# Editing a minibinder against a DUF309 domain-containing protein

The starting design is a helical minibinder of 66 residues that rests its fourth helix against the target, a DUF309 domain-containing protein. All structures here, and all verdicts on whether an edit strengthens, weakens or preserves binding, are computed rather than measured.

Target sequence: MVSDLVDPSEYESLYLAGIQKFNECDYYESHEVWEELWTEYRGPSRKFYQGLIQAAVALYHFGNGNIRGARKLHGSVHGYLEPYGAYYLGLHLNQFLDAFDECLKEVAASTEDFPKIDLDPETLPEIHLDPPPPTTSSAANE

Starting binder sequence: QRLSARELSERVLRAVEADAESPEANTLFRELLEVISPEVARRMAGVSVSELSLPAVRYYAQRALQ

Structure prediction before any mutation:
């Protein structure tokens, strides 16, 4: 039986570090960490990392009341991530995108330039890789 | 003495994890909201920290550091 799951020892360290910041709701730092990875990355995951970067930036804008910025990035995130399918690099993308869409549903539906929409932190997506990263990932799992 | 925003954020999370219904958790949470902004503190004035999930409390703790 060949496993369909990734080898958790092969997760990039900056991928994991960015996830930790994302789950801490530190979206500014999460995008900075993932951008460091992405800037010189030339492999098949380049647009996957770019999609995650834009998800963090969308949530950062939303939390700061920049609804127009968040709305623009919401569409971009789907464009970058959907081609990777339902599971990629330990992330169940369909579950992530469903949570992301639920969190941003009022943002995505808005057409005004400056709507008053508050982020509901009960709806924030979290990233929990399957399989989980090796030993040092215990802080990231909750 | 005044707590730094980072120390306040850490203490809120610890207090909520220990007992979200405690007066300490709620007092620290209200202080945290004022650090974020007066507008957030007003919007949340009727909300006990025990009504929030731990991830939601983590969000506010991080907002206080921005």
């Amino acid at each position: 039986m060949v496993s369909d799951l990734v080898d958790p020892s092969e997760y990039e360290s900056l991928y994991l570090a960015g996830i930790q910041k994302f789950n801490e709701c530190d979206y500014y730092e999460s995008h900075e960490v993932w951008e460091e990875l992405w800037t010189e990355y030339r492999g098949p995951s380049r647009k996957f990392y770019q999609g995650l970067i834009q998800a963090a930036v969308a949530l950062y804008h939303f939390g700061n009341g920049n609804i127009r910025g968040a709305r623009k990035l919401h569409g971009s995130v789907h464009g970058y991530l959907e081609p990777y399918g339902a599971y990629y690099l330990g992330l169940h993308l369909n579950q992530f995108l469903d949570a992301f869409d639920e969190c941003l549903k009022e943002v995505a539906a808005s057409t005004e330039d400056f709507p008053k929409i508050d982020l509901d932190p009960e709806t924030l997506p979290e990233i929990h890789l399957d399989p989980p990263p090796p030993t040092t990932s215990s802080a990231a799992n909750e | 003495q005044r707590l730094s925003a980072r120390e306040l954020s850490e203490r809120v999370l610890r207090a909520v994890e220990a007992d979200a219904e405690s007066p300490e958790a709620n007092t620290l949470f209200r202080e945290l909201l004022e650090v974020i902004s007066p507008e957030v503190a007003r919007r949340m004035a009727g909300v006990s920290v025990s009504e929030l999930s731990l991830p939601a409390v983590r969000y506010y703790a991080q907002r206080a550091l921005q």

On binder helix 4, Y59 nestles among target C25, L119, P121 and L124. Binder A56 and Y60 also meet target P121, and A56 touches target E122. Binder R58 lies against target E24 and forms a salt bridge with target E126. Binder Q62 contacts target C25 and hydrogen-bonds to target D26, while binder R63 hydrogen-bonds to the backbone of target G63.

Outside this helix, binder loop residue S53 hydrogen-bonds to target E122, and R43 on binder helix 3 forms a salt bridge with target D118. Below, residues belong to the binder unless marked as the target's.

## 1. P23A and R43L

Problem: Say what P23A and R43L do to the interaction with the target.

Solution: They loosen the predicted interaction and are dropped. Position 23, on helix 2, has no lasting target contact before or after. Leucine at 43 cannot keep arginine's salt bridge to target D118. That loss may contribute, but the two edits cannot be separated.

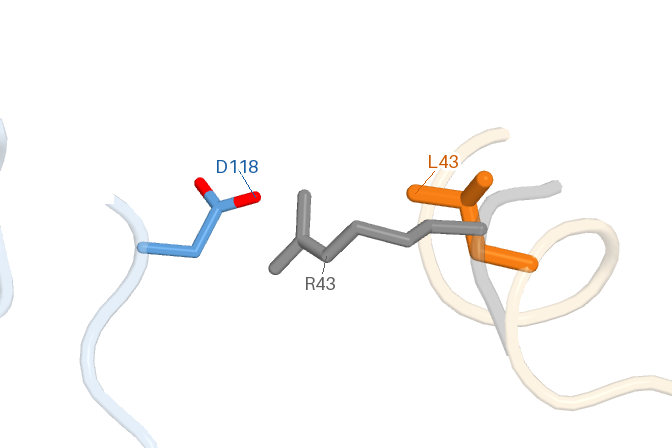
R43L beside target D118, with the old side chain gray, the new one orange and the target's residues blue. These views use one predicted model apiece and draw its polar contacts as dashes; the description keeps to bonds found in a majority of the models.

## 2. F29L and A56L

Problem: Assume F29L and A56L are introduced. Is binding predicted to drop?

Solution: Yes, it is predicted to drop sharply, so neither is kept. F29, on helix 2, makes no steady target contact, whereas A56 fits against target P121 and E122. The variant cannot be placed reliably, possibly because leucine overfills the space occupied by alanine's methyl group.

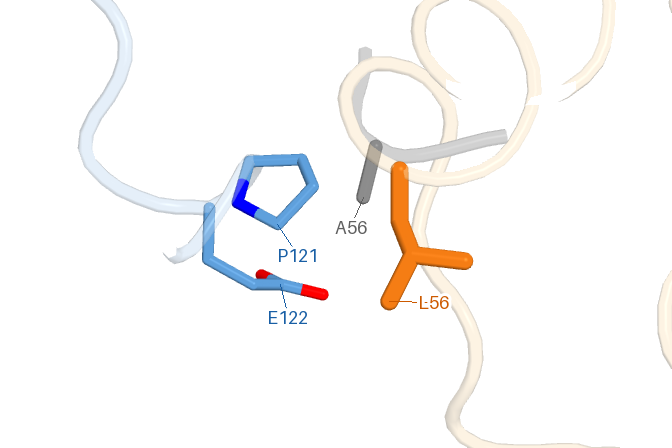
A56L with target P121 and E122.

## 3. A56F

Problem: In terms of binding, is A56F an improvement or a regression over the best design so far?

Solution: A large predicted regression, and alanine stays. This edit alone leaves the binder without a dependable position on the target. The likely reason is that an aromatic ring cannot fit where helix 4 approaches target P121 and E122.

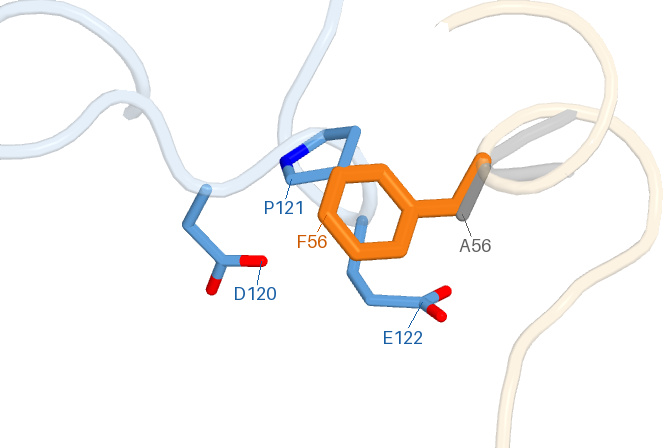
A56F laid onto the earlier design's pose, with target D120, P121 and E122.

## 4. S53L and A56R

Problem: Say what S53L and A56R do to the interaction.

Solution: They greatly loosen the modelled interaction, leave its geometry uncertain and are discarded. Leucine lacks the hydroxyl that loop residue S53 offers target E122. Arginine at 56 might complement that glutamate's charge, but probably brings too much bulk. Either edit could be responsible.

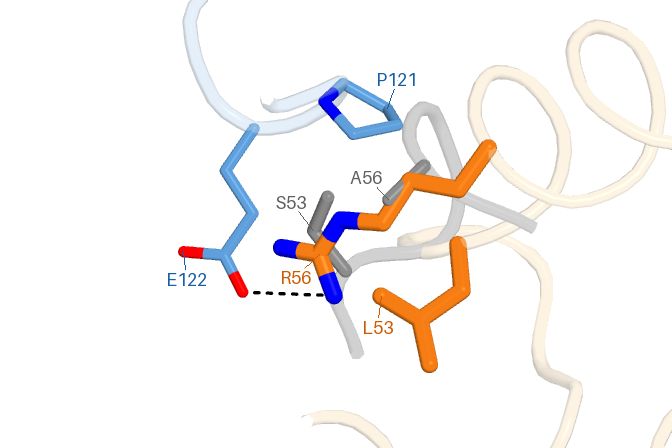
A56R and S53L with target P121 and E122.

## 5. R58Q and Q62Y

Problem: Assume R58Q and Q62Y are introduced. Is binding predicted to drop?

Solution: Yes, a steep drop is predicted, no clear arrangement emerges, and both are rejected. Glutamine at 58 removes the charge paired with target E126. Tyrosine at 62 puts a large ring where an amide met target C25 and D26. Crowding is plausible, though neither edit is isolated.

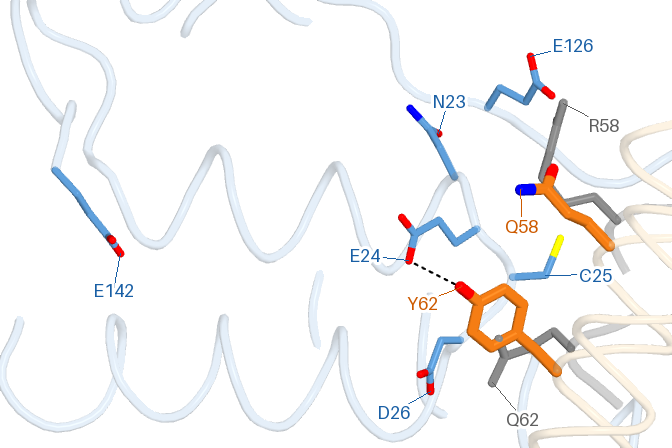
Q62Y and R58Q with target E24, C25, D26 and E126.

## 6. Q62N and R63E

Problem: For binding, is the Q62N and R63E variant an improvement or a regression?

Solution: A predicted regression, so it is set aside. N62 still touches target C25 and D26, but its hydrogen bond moves from target D26 to the backbone of target C25. E63 loses the bond to target G63, presumably because glutamate cannot donate to a backbone carbonyl. Both changes may matter.

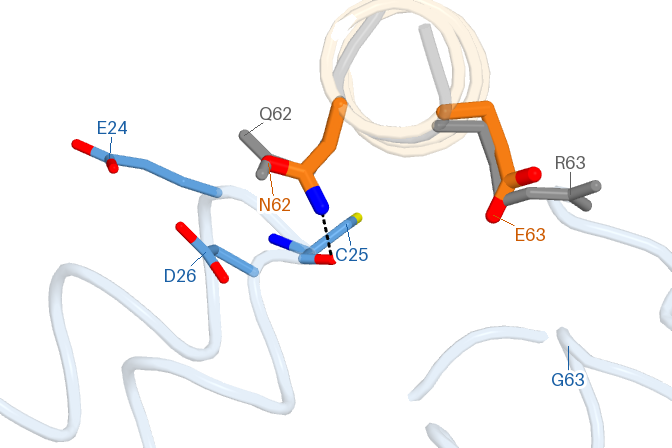
Q62N and R63E with target C25, D26 and G63.

## 7. E51R

Problem: Say what E51R does to the interaction.

Solution: Nothing notable; the predicted interaction holds, and the edit is not adopted. Either side chain at this loop position only grazes target E122, which may explain why reversing the charge matters so little. P55 settles against target E126 without evident benefit.

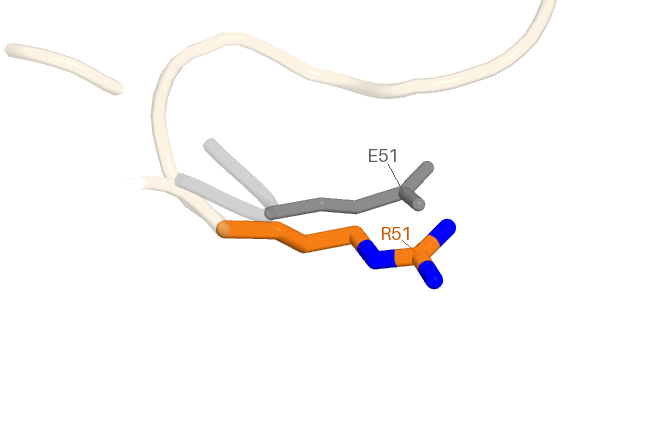
E51R, with no target residue close enough to draw.

## 8. Y59V and Y60L

Problem: Assume Y59V and Y60L are introduced. Is binding predicted to drop?

Solution: Yes, it is predicted to fall heavily, and both tyrosines stay. Y59 spans target C25, L119, P121 and L124, and Y60 adds cover over target P121. The variant has no trustworthy placement, suggesting that smaller hydrophobic side chains cannot replace one or both rings.

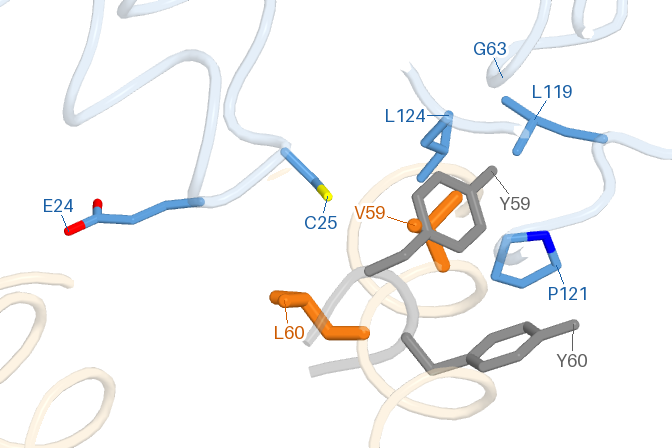
Y59V and Y60L with target C25, L119, P121 and L124.

## 9. R43L and Y59R

Problem: For binding, is the R43L and Y59R variant an improvement or a regression?

Solution: A large computed regression, with no settled binding mode, and it is discarded. R43L removes the partner of target D118, while Y59R puts a charge into a mostly nonpolar patch. Burying that charge is probably costly, although the pairing prevents firm attribution.

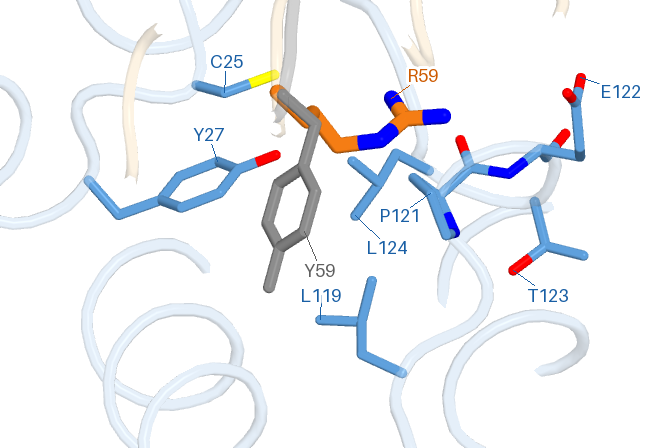
Y59R laid onto the earlier design's pose, with target C25, L119, P121 and L124.

## 10. R43L and Q62R

Problem: Say what R43L and Q62R do to the interaction.

Solution: They are predicted to loosen it severely, and neither is kept. Position 43 again loses its charge. Arginine at 62 looks suited to acidic target D26, yet the variant cannot be positioned with confidence. Like tyrosine, it may be too large for this spot.

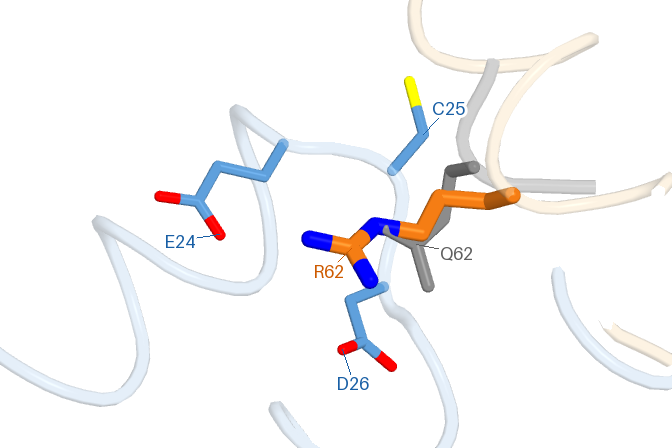
Q62R with target E24, C25 and D26.

## 11. E21N and P55E

Problem: Assume E21N and P55E are introduced. Is binding predicted to drop?

Solution: Yes, it is predicted to drop, and both are left behind. Loop position 21 has no steady target contact either way. On helix 4, P55 only brushes target C25 and E126. E55 reaches target L124 and E126 but brings negative charges together, a likely penalty. A56 also loses contact with target E122.

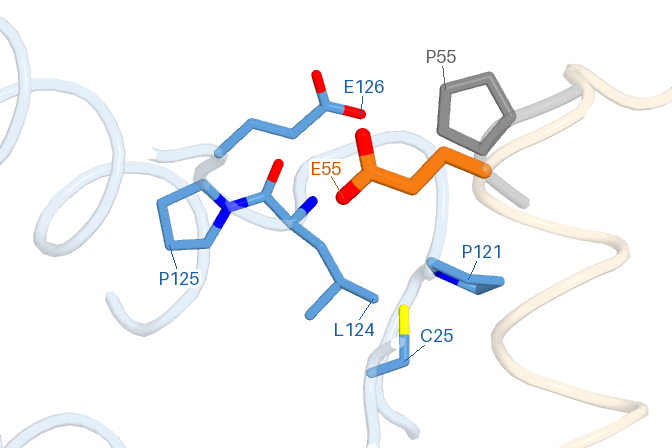
P55E with target C25, L124 and E126.

## 12. S50A and R58H

Problem: For binding, is the S50A and R58H variant an improvement or a regression?

Solution: A predicted improvement, and both edits enter the best design so far. Loop position 50 has no lasting target contact before or after. H58 still rests on target E24 but gives up the salt bridge to target E126, which P55 now touches more fully. R43 parts from target D118, and A56 from target E122. These contacts, mostly losses, do not explain the gain.

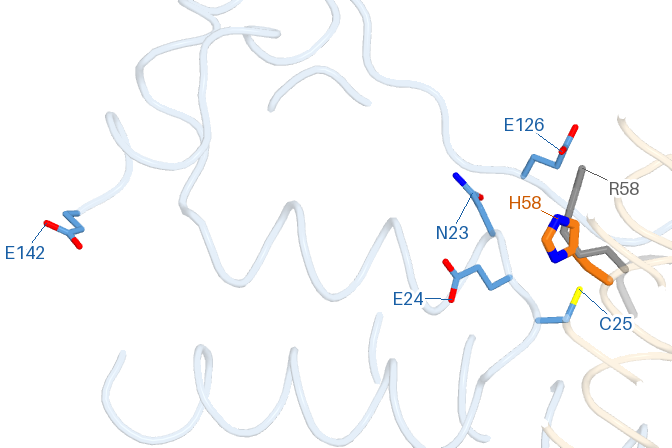
R58H with target E24, C25 and E126.

## 13. P55K

Problem: Say what P55K does to the interaction.

Solution: It tightens the predicted interaction and is carried forward. Proline merely leans on target E126. Lysine forms a salt bridge with it, lies along target E122 and L124, and hydrogen-bonds to the backbones of both. A long, positive donor appears to suit this acidic patch, consistent with the poorer showing of the variant carrying glutamate here.

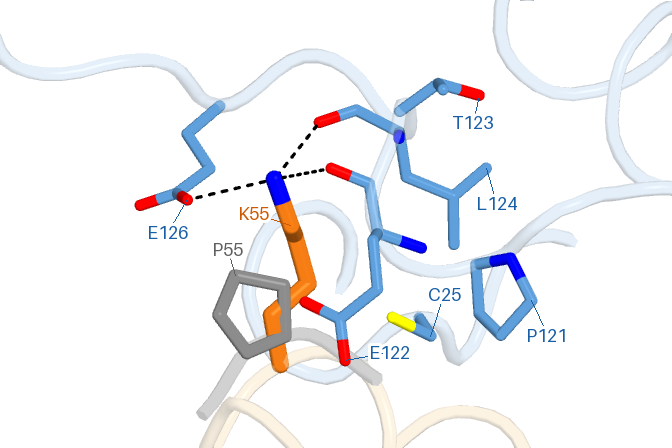
P55K with target E122, L124 and E126.

## 14. S9H and R63K

Problem: Assume S9H and R63K are introduced. Is binding predicted to drop?

Solution: No, it is predicted to rise, and both are kept. Position 9, on helix 1, makes no steady target contact as either residue. R63 by now only skims target G63, and K63 restores the hydrogen bond to its backbone. Lysine's shorter reach may fit better, though S9H could contribute indirectly.

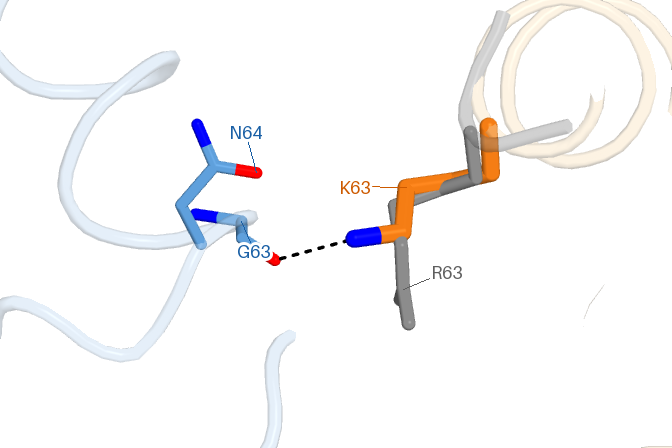
R63K with target G63 and N64.

## 15. E39S and A45K

Problem: For binding, is the E39S and A45K variant an improvement or a regression over the best design so far?

Solution: A large predicted regression, and it is rejected. Neither E39, on helix 3, nor A45, in a loop, steadily touches the target, yet the variant's placement becomes unreliable. The contacts offer no explanation; an effect on the binder's own fold is possible.

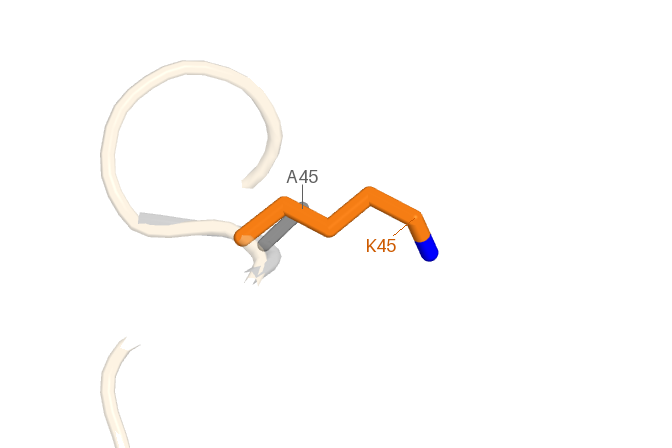
A45K laid onto the earlier design's pose, with no target residue close enough to draw.

## 16. I36V and A45K

Problem: Say what I36V and A45K do to the interaction.

Solution: Nothing notable; the modelled interaction holds, and neither is adopted. Position 36, on helix 2, and position 45 remain without steady target contacts. R43 regains its salt bridge with target D118, to no clear advantage. Since A45K is tolerated here, suspicion in variant 15 falls on E39S or the combination.

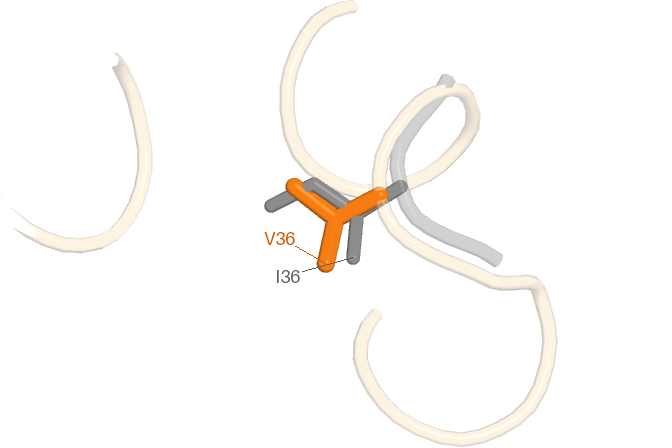
I36V, with no target residue near enough to show.

## 17. N26E and I36V

Problem: Assume N26E and I36V are introduced. Is binding predicted to drop?

Solution: No, it is predicted to stay level, and the best design so far stands. Neither helix 2 position engages the target before or after, which probably explains why an added charge and a trimmed side chain make little difference.

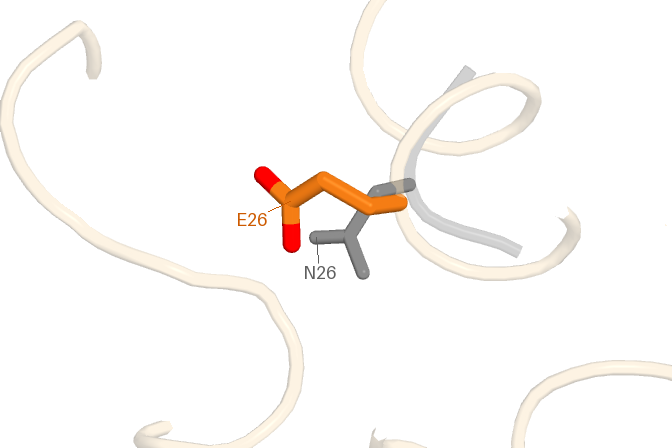
N26E, with no target residue close enough to draw.

## 18. Y59T

Problem: For binding, is Y59T an improvement or a regression?

Solution: A large predicted regression, with no convincing fit to the target, so tyrosine stays. Short, polar threonine presumably cannot cover target C25, L119, P121 and L124 as the ring does. This isolates the importance of Y59, which the paired valine and arginine edits only suggest.

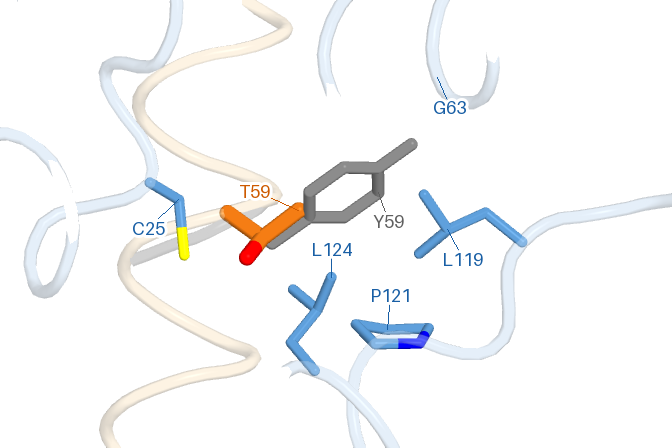
Y59T laid onto the earlier design's pose, with target C25, L119, P121 and L124.

## 19. N26E and A45K

Problem: Say what N26E and A45K do to the interaction.

Solution: Nothing notable; the computed interaction holds, and neither is carried forward. Like the residues they replace, E26 on helix 2 and K45 in the loop find no steady target partner. The salt bridge between R43 and target D118 returns, again without a gain.

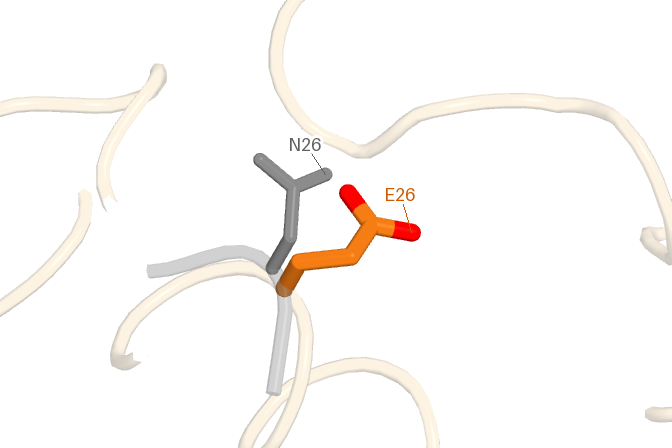
N26E, with no target residue near enough to show.

## The final design

The best design overall carries S9H, S50A, P55K, R58H and R63K. It is predicted to bind far better than the start, and its interface is modelled with confidence.

Final binder sequence: QRLSARELHERVLRAVEADAESPEANTLFRELLEVISPEVARRMAGVSVAELSLKAVHYYAQKALQ

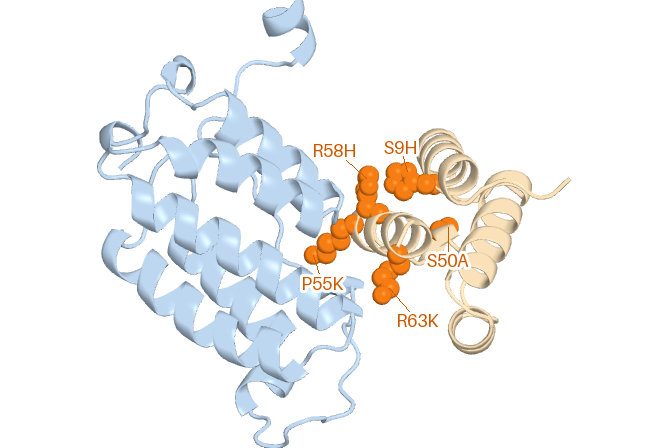
The whole final complex, with the target pale blue, the binder pale orange and side chains that differ from the start as orange spheres.

## What this target wants from a binder

The predictions favor an interface carried by helix 4, with tyrosine at 59 covering target C25, L119, P121 and L124, and small alanine at 56 against target P121. At 55 they favor lysine, which pairs with target E126 and bonds to the nearby target backbone. Single edits support all three choices.

Less certain preferences come from paired edits: serine at 53 bonding to target E122, histidine at 58 against target E24, tyrosine at 60 on target P121, glutamine at 62 beside target C25 and D26, and lysine at 63 donating to the backbone of target G63. The salt bridge from R43 to target D118 appears dispensable in the later designs.

The predictions disfavor bulk at 56 and loss of the ring at 59. More tentatively, they argue against larger side chains at 62, negative charge at 55 or 63, and serine in place of E39.